The site on this anti-sigma-B factor antagonist from Planctomycetota poses a problem of solvation. It combines an exposed strand edge and a little nonpolar surface with a cluster of aspartates, and burying carboxylates is costly unless something replaces their water. The binder is an antibody Fv. All structures and binding outcomes here are predicted rather than measured.

Target sequence: MLPSGMEIDINTGVATCKIDLPEVTHLEMQEMVDECMSLMRNDNIRNFVFDLEAVEFLASSCIGALVSFLQDIEHVKGKIAIANCKDNVSFLFKVTRLDSVFAIYDDVDDAIASF

Starting design: VH: QVQLQESGAELVRPGASVKLSCKASGYSSTRVIMNWVKQRPGQGLEWIGNIELEEGKTNYNQKFKDKATLTVDKSSNTAYIQLSSPTSEDSAVYYCTRSKRRRTYWGQGTTLTVSA VL: DIQLTQSPALMSASPGEKVTMTCSASSSVKRFYWYQQKPRSSPKPWIYLASNLASGVPARFSGSGSGTSYSLTISSMEAEDAATYYCQQKSYRPQTFGGGTKLELK

Computed backbone of the complex, before any changes:
């Protein structure tokens, strides 16, 4: 079973990870990252899209887990894209300067197309 | 909220290069991908390709690789499609499209007519 | 390339009739869309991700399907529903459209 609150769809080597939780904290983010790491290790998935359409609140404590995951994926020449952020989540990425670290798209279709 | 303004209708002679434009509304800090779609009169829709406005990375439908060139002017937030050596087969309406939060937005379309 | 085949190419319906049109994909797809187009107008987003109505689309419309078989249904035809409907897949490059179903008011 997938972790509660994340739906994963794999198509042509890209994992689209929809986070179906309105609030995401460190614990939820770490569980989701751990599942994505399993996909990378066991299924050789290198390209990930996080779809944040449902996320109303993303705790700043999640940032470390996301950055650590990005570093692990970059070591295997993979990429991470983020899509569908609501304004307050976009603001968090801006004030933490993660909008210069992650490729952030308005739509998940654009994020997928970037691979 | 999302608005795409395409250039006006064009009438060109065969072989005369033509460049159509699509200006996206507003300033955006996200990476925007602009698609181009062709519709010939009374016929269906064909995806030509796309371009990322920030870095200019392109993807082409192989059918159009030798016909269309996609470019961008980032300072004006404007995407372009240039058609080489147009023929009557290139007479069509050309749309630009952009997606946001699972909705696809379409420009008004630019009618290109290649005269005999 | 993924070929999308729409059926029928042309159909008529009287007000109040149920309308169903189909779109078949040559291989399984997931990112699937419908558009409505009236003469001299751009296509309008109608149904996204197979079954979700775009904003402003009347509730008499529905979409269903998965894999290689998709359909658009109008529960009760109205005059303003006369248009051409296109399906699109975005799962694989190149993105492709169906040939369209022209729906006429009878």
């Amino acid at each position: 079973m997938l972790p509660s609150g994340m739906e994963i769809d794999i198509n042509t080597g890209v994992a689209t990870c929809k986070i179906d939780l309105p609030e995401v904290t460190h614990l939820e983010m770490q569980e989701m990252v751990d599942e994505c790491m399993s996909l990378m290790r066991n299924d050789n998935i290198r390209n990930f899209v996080f779809d944040l359409e449902a996320v109303e609140f993303l705790a700043s404590s999640c940032i470390g887990a996301l950055v650590s995951f990005l570093q692990d994926i970059e070591h295997v020449k993979g990429k991470i894209a983020i899509a569908n952020c609501k304004d307050n989540v976009s603001f968090l990425f801006k004030v933490t300067r993660l909008d210069s670290v992650f490729a952030i798209y308005d739509d998940v279709d654009d994020a997928i197309a970037s691979f | 909220q999302v608005q795409l303004q395409e250039s006006g209708a064009e009438l060109v002679r065969p072989g005369a290069s033509v460049k159509l434009s699509c200006k996206a509304s507003g300033y955006s800090s996200t990476r925007v991908i602009m698609n181009w779609v062709k519709q010939r009169p009374g016929q269906g829709l064909e995806w030509i390709g796309n371009i990322e406005l920030e870095e200019g990375k392109t993807n082409y439908n192989q059918k159009f690789k030798d016909k269309a060139t996609l470019t961008v002017d980032k300072s004006s937030n404007t995407a372009y499609i240039q058609l080489s050596s147009p023929t009557s087969e290139d007479s069509a309406v050309y749309y630009c499209t952009r997606s946001k939060r699972r909705r696809t937005y379409w420009g008004q379309g630019t009618t290109l007519t290649v005269s005999a | 390339d993924i070929q999308l085949t729409q059926s029928p190419a042309l159909m008529s319906a009287s007000p109040g009739e149920k309308v169903t049109m189909t779109c078949s994909a040559s291989s399984s797809v997931k990112r699937f869309y419908w558009y409505q187009q009236k003469p001299r107008s751009s296509p309008k987003p109608w149904i996204y991700l197979a079954s979700n109505l775009a904003s402003g689309v009347p509730a008499r419309f529905s979409g269903s399907g998965s894999g290689t078989s998709y359909s658009l249904t109008i529960s009760s035809m109205e005059a303003e529903d006369a248009a051409t409907y296109y399906c699109q897949q975005k799962s694989y490059r190149p993105q492709t459209f169906g040939g369209g179903t022209k729906l006429e008011l009878k």

H: and L: mark the binder's heavy and light chains, and unprefixed residues belong to the target. Numbering is sequential along each chain, not an antibody scheme. Each variant is built on and compared with the reference, the best design so far.

## Variant 1: L:90

L:Lys90→His replaces a lysine that forms a salt bridge with Asp109. The substitution seems not to matter for predicted binding, and the reference stands. Histidine only grazes Asp109 and Asp110, so this bridge looks dispensable, perhaps because L:Arg31 also pairs with Asp109.

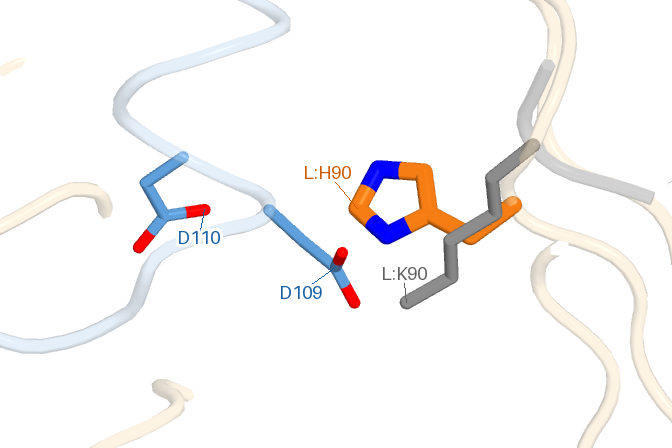
L:Lys90→His beside Asp109 and Asp110, with the old side chain gray, the new one orange and target residues blue. Each close-up shows one of several predicted models, with close polar atoms joined by dashes; some don't hold up in repeat predictions, and the text doesn't count them.

## Variant 2: H:31, H:33 and L:93

In H:Arg31→Phe + H:Ile33→Glu + L:Arg93→Tyr, the old H:Arg31 lies against Ala103 and Tyr105 and pairs backbones with Ile104. H:Ile33 touches Tyr105 and Asp110, while L:Arg93 hydrogen-bonds to the backbone of Ala113 and Phe115.

Put simply, this binder is predicted to stick far less tightly, and it is dropped. It cannot be placed reliably on the target. Glutamate beside Asp110 may be repelled, but the substitutions are not separated.

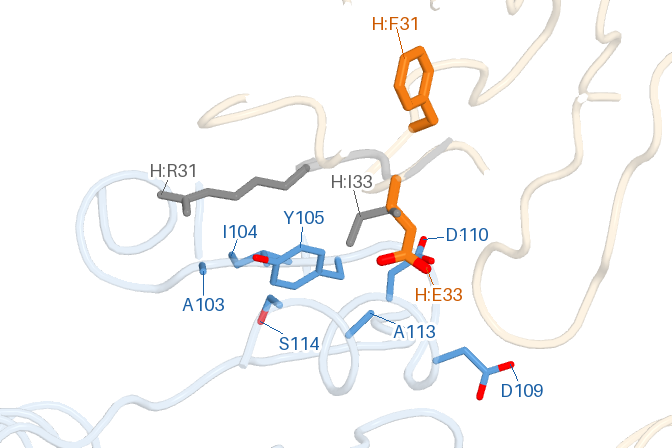
H:Arg31→Phe + H:Ile33→Glu laid onto the earlier design's pose, near Ile104, Tyr105 and Asp110.

## Variant 3: H:30, H:102 and L:31

Next comes H:Thr30→Met + H:Arg102→His + L:Arg31→Tyr. The threonine rests on Ile104 and Tyr105 and hydrogen-bonds to Asp106. H:Arg102 forms salt bridges with Asp51 and Glu53, as L:Arg31 does with Asp109.

Predicted affinity declines from the reference. Methionine contacts Asp99 instead, histidine hydrogen-bonds to Glu53 and Asn84, and tyrosine lies on Val108 and Ile112. Asp109 loses both the arginine and its hydrogen bond from L:Tyr33, plausibly part of the cost.

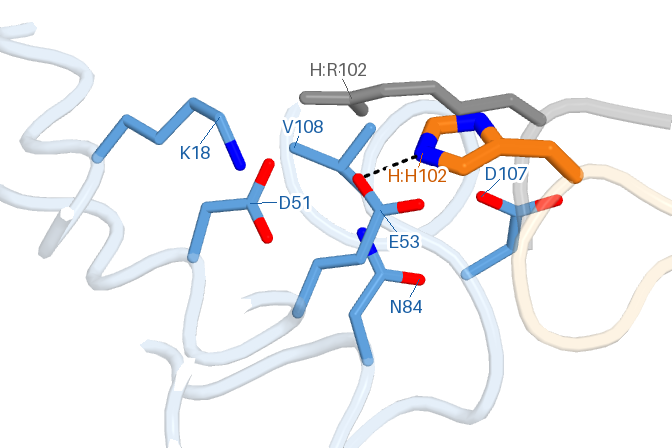
H:Arg102→His near Asp51, Glu53, Asn84 and Asp107.

## Variant 4: H:99, H:102 and L:95

H:Ser99→Asn + H:Arg102→Gly + L:Gln95→Arg alters both CDR3 loops. The serine touches Asp107, the arginine bridges to Asp51 and Glu53 but sits near Lys18, and the glutamine has no steady partner.

In the model this seems to help binding, and it becomes the reference. H:Asn99 hydrogen-bonds to Asp110, L:Arg95 reaches the Asp109 backbone, and H:Gly102 keeps the main-chain bond to Asp107. The new bonds and relief from Lys18 repulsion may together outweigh the lost bridges.

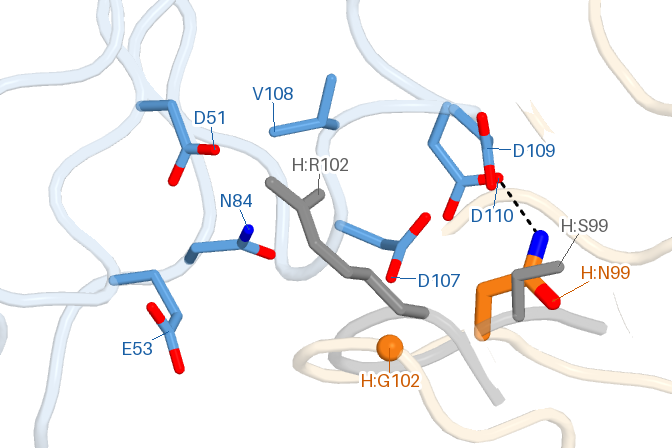
H:Arg102→Gly + H:Ser99→Asn near Asp51, Glu53, Asp107 and Asp110.

## Variant 5: H:29 and L:31

H:Ser29→Gln + L:Arg31→Asn replaces a serine that skims Asp99 and an arginine that covers Val108 and Ile112 while pairing with Asp109. The binder is expected to hold much less tightly and is set aside. No dependable pose emerges. As in variant 3, losing L:Arg31 is a suspect, though never the only change.

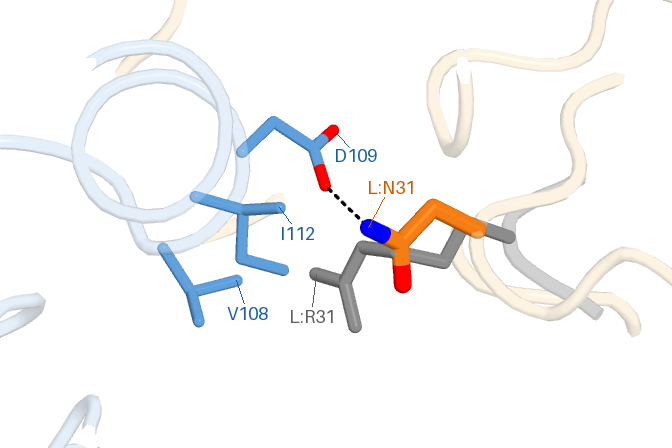
L:Arg31→Asn beside Val108, Asp109 and Ile112.

## Variant 6: H:33

H:Ile33→Thr shrinks a CDR-H1 side chain resting on Tyr105 and Asp110. Computed affinity stays near the reference, so isoleucine remains. Threonine retains Asp110 but loses Tyr105, suggesting that isoleucine gains little from that ring.

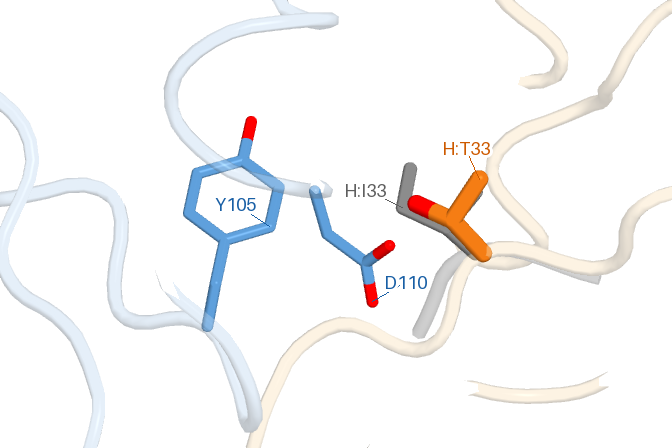
H:Ile33→Thr beside Tyr105 and Asp110.

## Variant 7: H:29 and L:93

In H:Ser29→Phe + L:Arg93→Lys, the serine hardly reaches Asp99 and the arginine hydrogen-bonds to the Ala113 backbone. The pair appears to help predicted binding and is carried forward.

H:Phe29 settles against Lys94, L:Lys93 has no steady contact, and L:Arg95 gains a salt bridge with Asp110. A ring against lysine's methylenes is a plausible benefit, although neither substitution is tested alone.

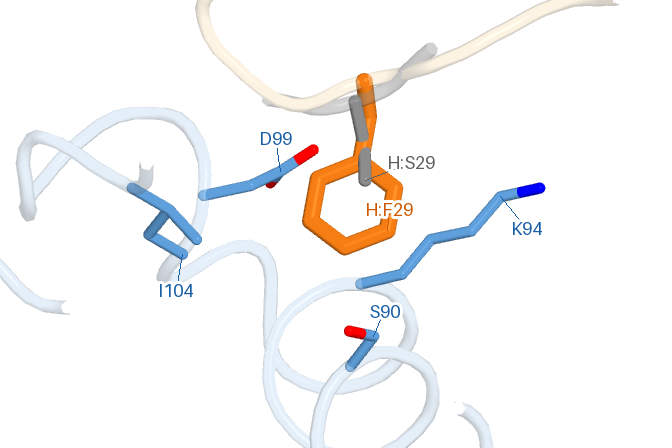
H:Ser29→Phe near Ser90, Lys94 and Asp99.

## Variant 8: H:30 and H:100

H:Thr30→Phe + H:Lys100→Ile changes neighbors of Asp106: the threonine hydrogen-bonds to it and the lysine lies against it. The modelled binder sticks less tightly, and the reference is kept.

Phenylalanine covers Ser90, Ile104 and Tyr105, isoleucine scarcely meets the target, and H:Arg101 loses its bond to the Asn84 backbone. Although H:Ser28 now bonds to Asp106, greasier surroundings probably suit that carboxylate poorly.

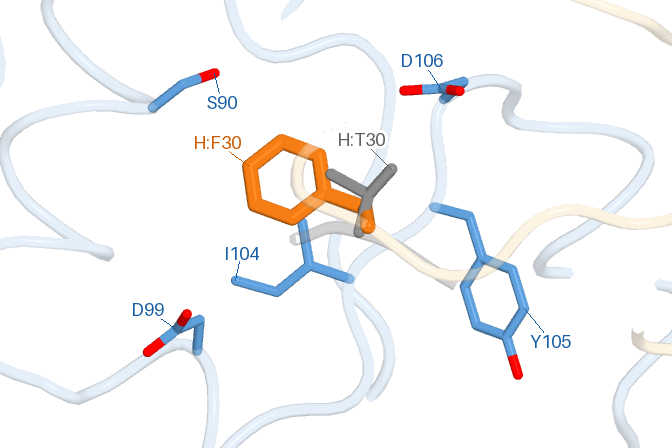
H:Thr30→Phe near Ser90, Ile104, Tyr105 and Asp106.

## Variant 9: H:30, H:33 and H:101

H:Thr30→Ile + H:Ile33→Leu + H:Arg101→His replaces the hydroxyl at Asp106, the isoleucine on Tyr105 and Asp110, and an arginine bonded to the backbone of Glu53 and Asn84. Predicted affinity falls below the reference.

Leucine keeps the same partners and histidine preserves the main-chain bonds to Asp106 and Asp107. The threonine's and arginine's side-chain hydrogen bonds disappear, as does the L:Arg95 bridge to Asp110, and these polar losses may explain the decline.

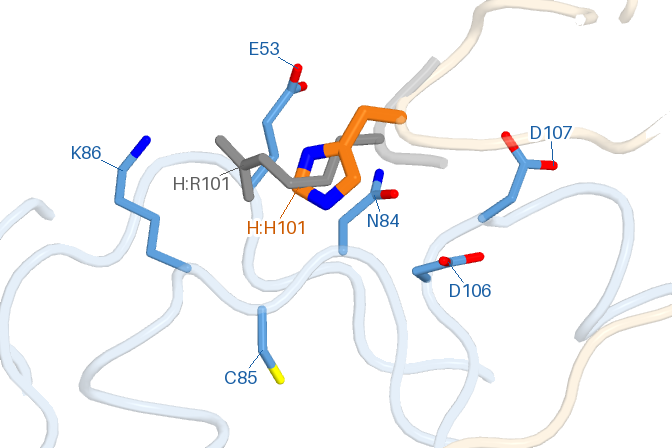
H:Arg101→His near Glu53, Asn84, Asp106 and Asp107.

## Variant 10: H:33

H:Ile33→Phe enlarges the side chain on Tyr105 and Asp110. This seems to help binding in the prediction and gives a new reference.

Phenylalanine extends to Ala113 and Ser114 and adds a backbone hydrogen bond to Asp110. Nearby, H:Arg31 pairs backbones with Asp106, H:Lys57 meets Ser114 and H:Asn59 bonds to Ala113, although L:Arg95 loses its salt bridge. The ring probably fills the space between strand and helix more completely.

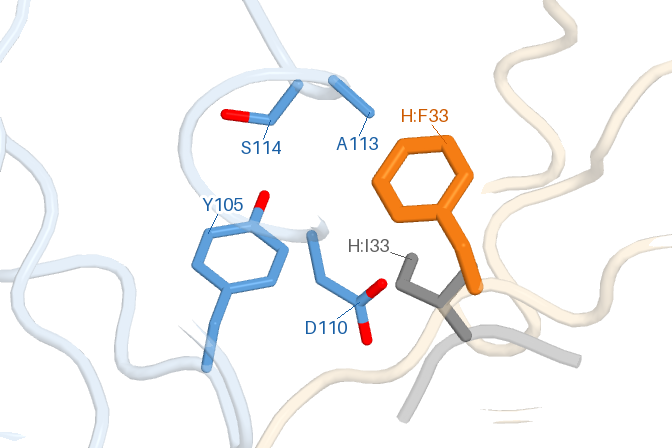
H:Ile33→Phe among Tyr105, Asp110, Ala113 and Ser114.

## Variant 11: H:31, H:33 and H:102

H:Arg31→Gly + H:Phe33→Lys + H:Gly102→Ser changes the residue paired with Ile104 and Asp106, the ring on Tyr105, and the glycine bonded to Asp107. Put simply, the predicted grip is far weaker, and the variant is discarded.

No reliable complex emerges. Glycine may loosen the paired backbone, and lysine may be a poor substitute for the ring despite the nearby acids.

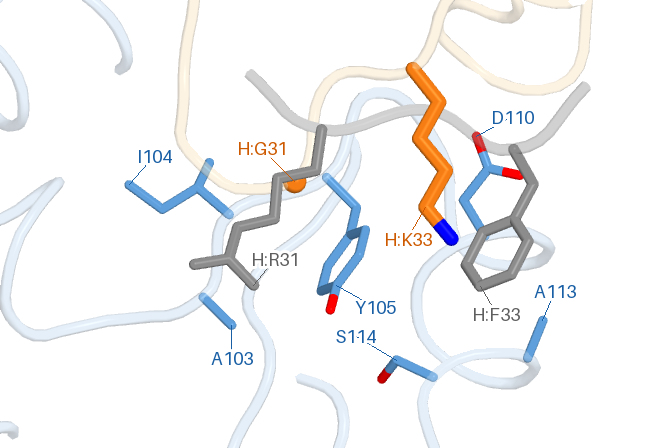
H:Arg31→Gly + H:Phe33→Lys near Ile104, Tyr105 and Asp110.

## Variant 12: H:100 and L:95

H:Lys100→Ala + L:Arg95→His removes the lysine against Asp106 and the arginine bonded to the Asp109 backbone. Computed affinity drops far below the reference.

Alanine only brushes Asp106 and Asp107, histidine finds no steady partner, and H:Arg101 shifts from Asn84 toward Cys85 and Asp87. Losing reach and positive charge beside the aspartates is a likely cause, with each substitution's share unknown.

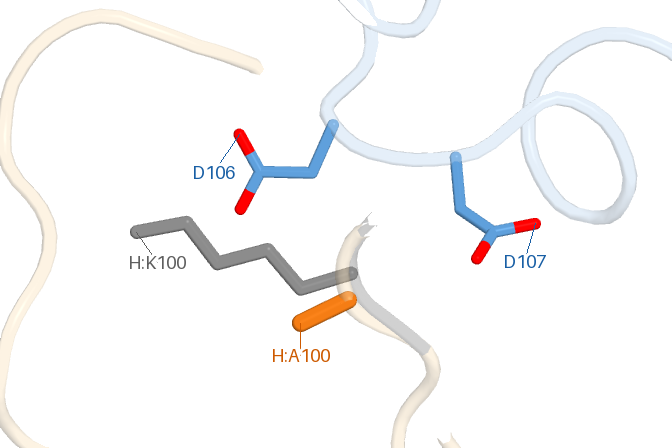
H:Lys100→Ala beside Asp106 and Asp107.

## Variant 13: L:33

L:Tyr33→Ser shortens a hydrogen-bond donor to Asp109. It seems to make little difference to modelled binding, and tyrosine stays. Serine makes no lasting contact, but Asp109's other partners presumably suffice.

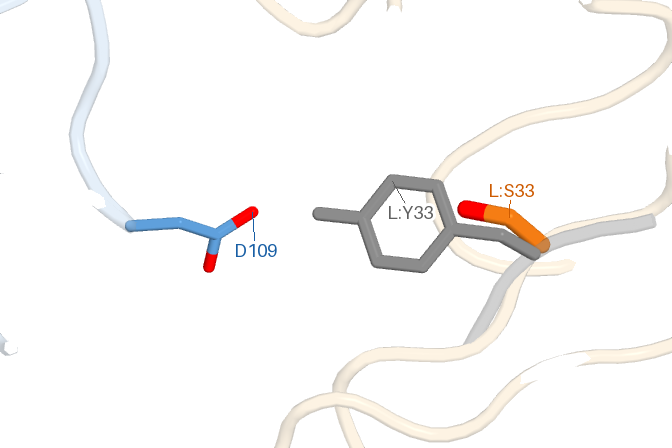
L:Tyr33→Ser beside Asp109.

## Variant 14: L:30

L:Lys30→Leu replaces the salt-bridge partner of Asp9. The binder is predicted to stick about as before, so the reference is unchanged. Leucine leans on Asn11 instead; either that compensates or the bridge is worth little.

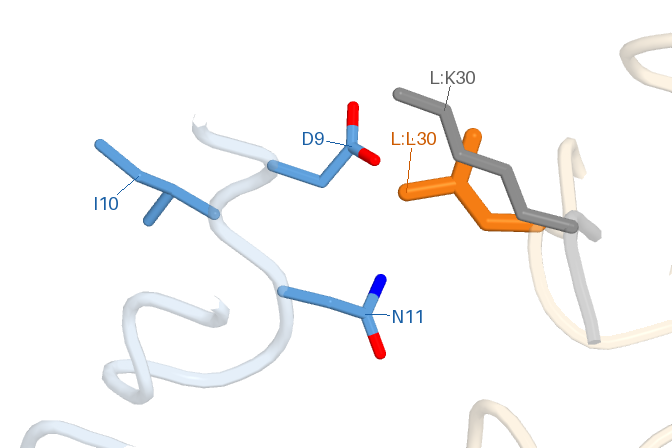
L:Lys30→Leu near Asp9, Ile10 and Asn11.

## Variant 15: H:33, L:90 and L:92

H:Phe33→Val + L:Lys90→Ser + L:Tyr92→Gly trims the ring between Tyr105 and Ser114, a lysine paired with Asp109, and a tyrosine on Thr12. Expected affinity shows no real departure from the reference, which stands.

Valine keeps only Tyr105 and Asp110, serine hydrogen-bonds to Asp109, and glycine hardly reaches the target. New contacts from H:Asn35 to Asp110, H:Trp47 to Ala113 and H:Phe29 to Phe91 may offset the missing ring.

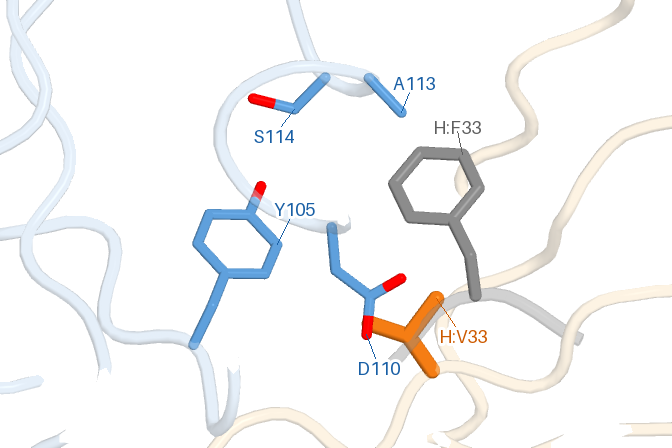
H:Phe33→Val among Tyr105, Asp110, Ala113 and Ser114.

## Variant 16: H:103, L:90 and L:94

In H:Arg103→Ile + L:Lys90→His + L:Pro94→Ser, the arginine grazes Asp107, the lysine bridges to Asp109, and the proline has no steady contact. The combination seems to help computed binding and becomes the reference.

Histidine now hydrogen-bonds to Asp109 and L:Lys93 to the Phe115 backbone, while isoleucine and serine add no direct contact. The histidine was neutral alone in variant 1, so loop shape may matter, but the contacts do not settle the cause.

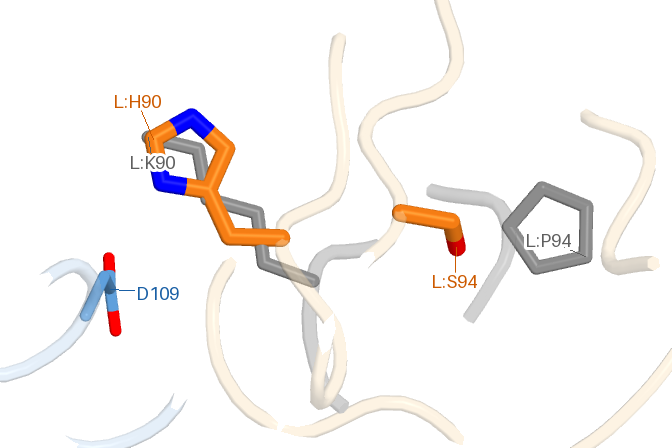
L:Lys90→His + L:Pro94→Ser with Asp109.

## Variant 17: H:33, L:30 and L:92

H:Phe33→Val + L:Lys30→Ser + L:Tyr92→Gly replaces the ring reaching Ala113 and Ser114, the lysine at Asp9, and the tyrosine at Thr12. The binder is modelled to hold about as tightly, and the reference remains.

Valine again keeps Tyr105 and Asp110, while serine and glycine make only glancing contact. Extra packing by H:Thr30 and L:Arg31 may compensate.

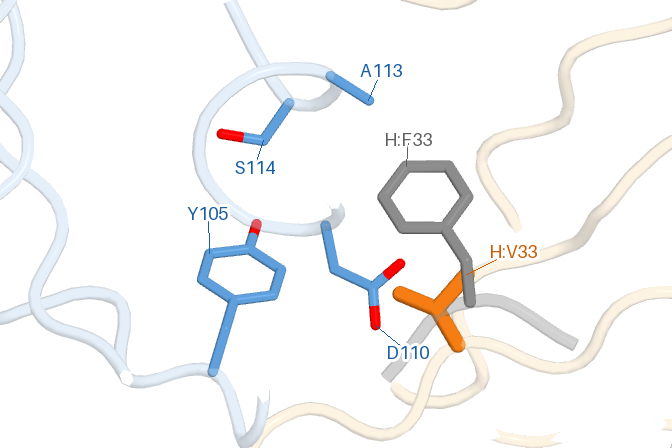
H:Phe33→Val beside Tyr105, Asp110, Ala113 and Ser114.

## Variant 18: H:98

H:Arg98→Lys keeps the charge of a residue salt-bridged to Asp106. Predicted affinity is level with the reference, and arginine is retained. Lysine makes no steady contact, so the direct bridge appears unnecessary.

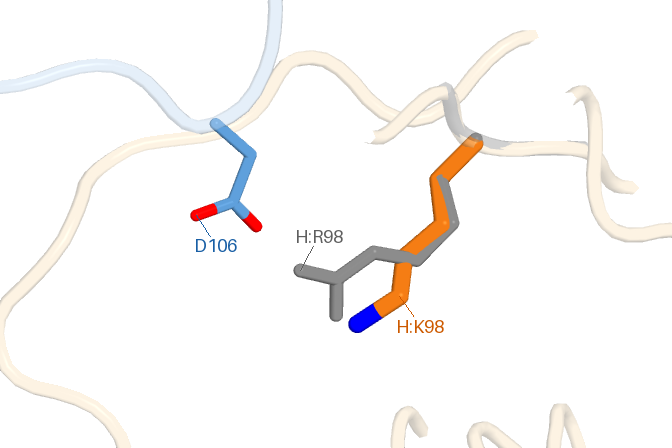
H:Arg98→Lys beside Asp106.

## What the target wants

The best design is variant 16, predicted to bind far better than the start, with a confidently modelled interface. It accumulates the substitutions of variants 4, 7, 10 and 16.

Final design: VH: QVQLQESGAELVRPGASVKLSCKASGYSFTRVFMNWVKQRPGQGLEWIGNIELEEGKTNYNQKFKDKATLTVDKSSNTAYIQLSSPTSEDSAVYYCTRNKRGITYWGQGTTLTVSA VL: DIQLTQSPALMSASPGEKVTMTCSASSSVKRFYWYQQKPRSSPKPWIYLASNLASGVPARFSGSGSGTSYSLTISSMEAEDAATYYCQQHSYKSRTFGGGTKLELK

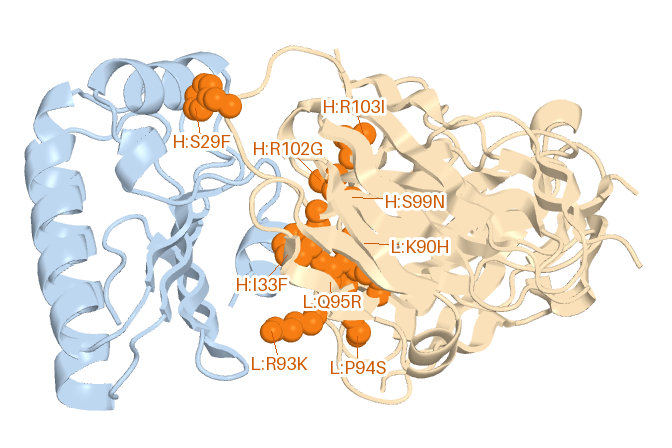
The final complex, with the target pale blue, the binder pale orange and side chains that differ from the start as orange spheres.

The predictions favor a binder whose main chain, at H:31, H:101 and H:102, hydrogen-bonds to Ile104, Asp106 and Asp107, with glycine sufficient at H:102. Around the aspartates they favor polar or cationic side chains: H:Thr30 and H:Lys100 at Asp106, H:Asn99 at Asp107, and L:Arg31 and L:Arg95 at Asp109, with H:Arg101 reaching toward Asn84. These preferences are inferred from combined substitutions.

They also favor aromatic packing from CDR-H1. Phenylalanine at H:33 is the only gain isolated to one substitution, though valine is tolerated in combinations that include L:Gly92. Phenylalanine at H:29, against Lys94, probably contributes too.

The predictions argue against charged residues at H:33 combined with loss of H:Arg31, against hydrophobic replacements at H:30 and H:100, and against giving up the arginines at Asp109. Yet the salt bridges from L:30, L:90 and H:98 and the L:Tyr33 hydrogen bond can each go at little predicted cost, so those positions offer the most freedom.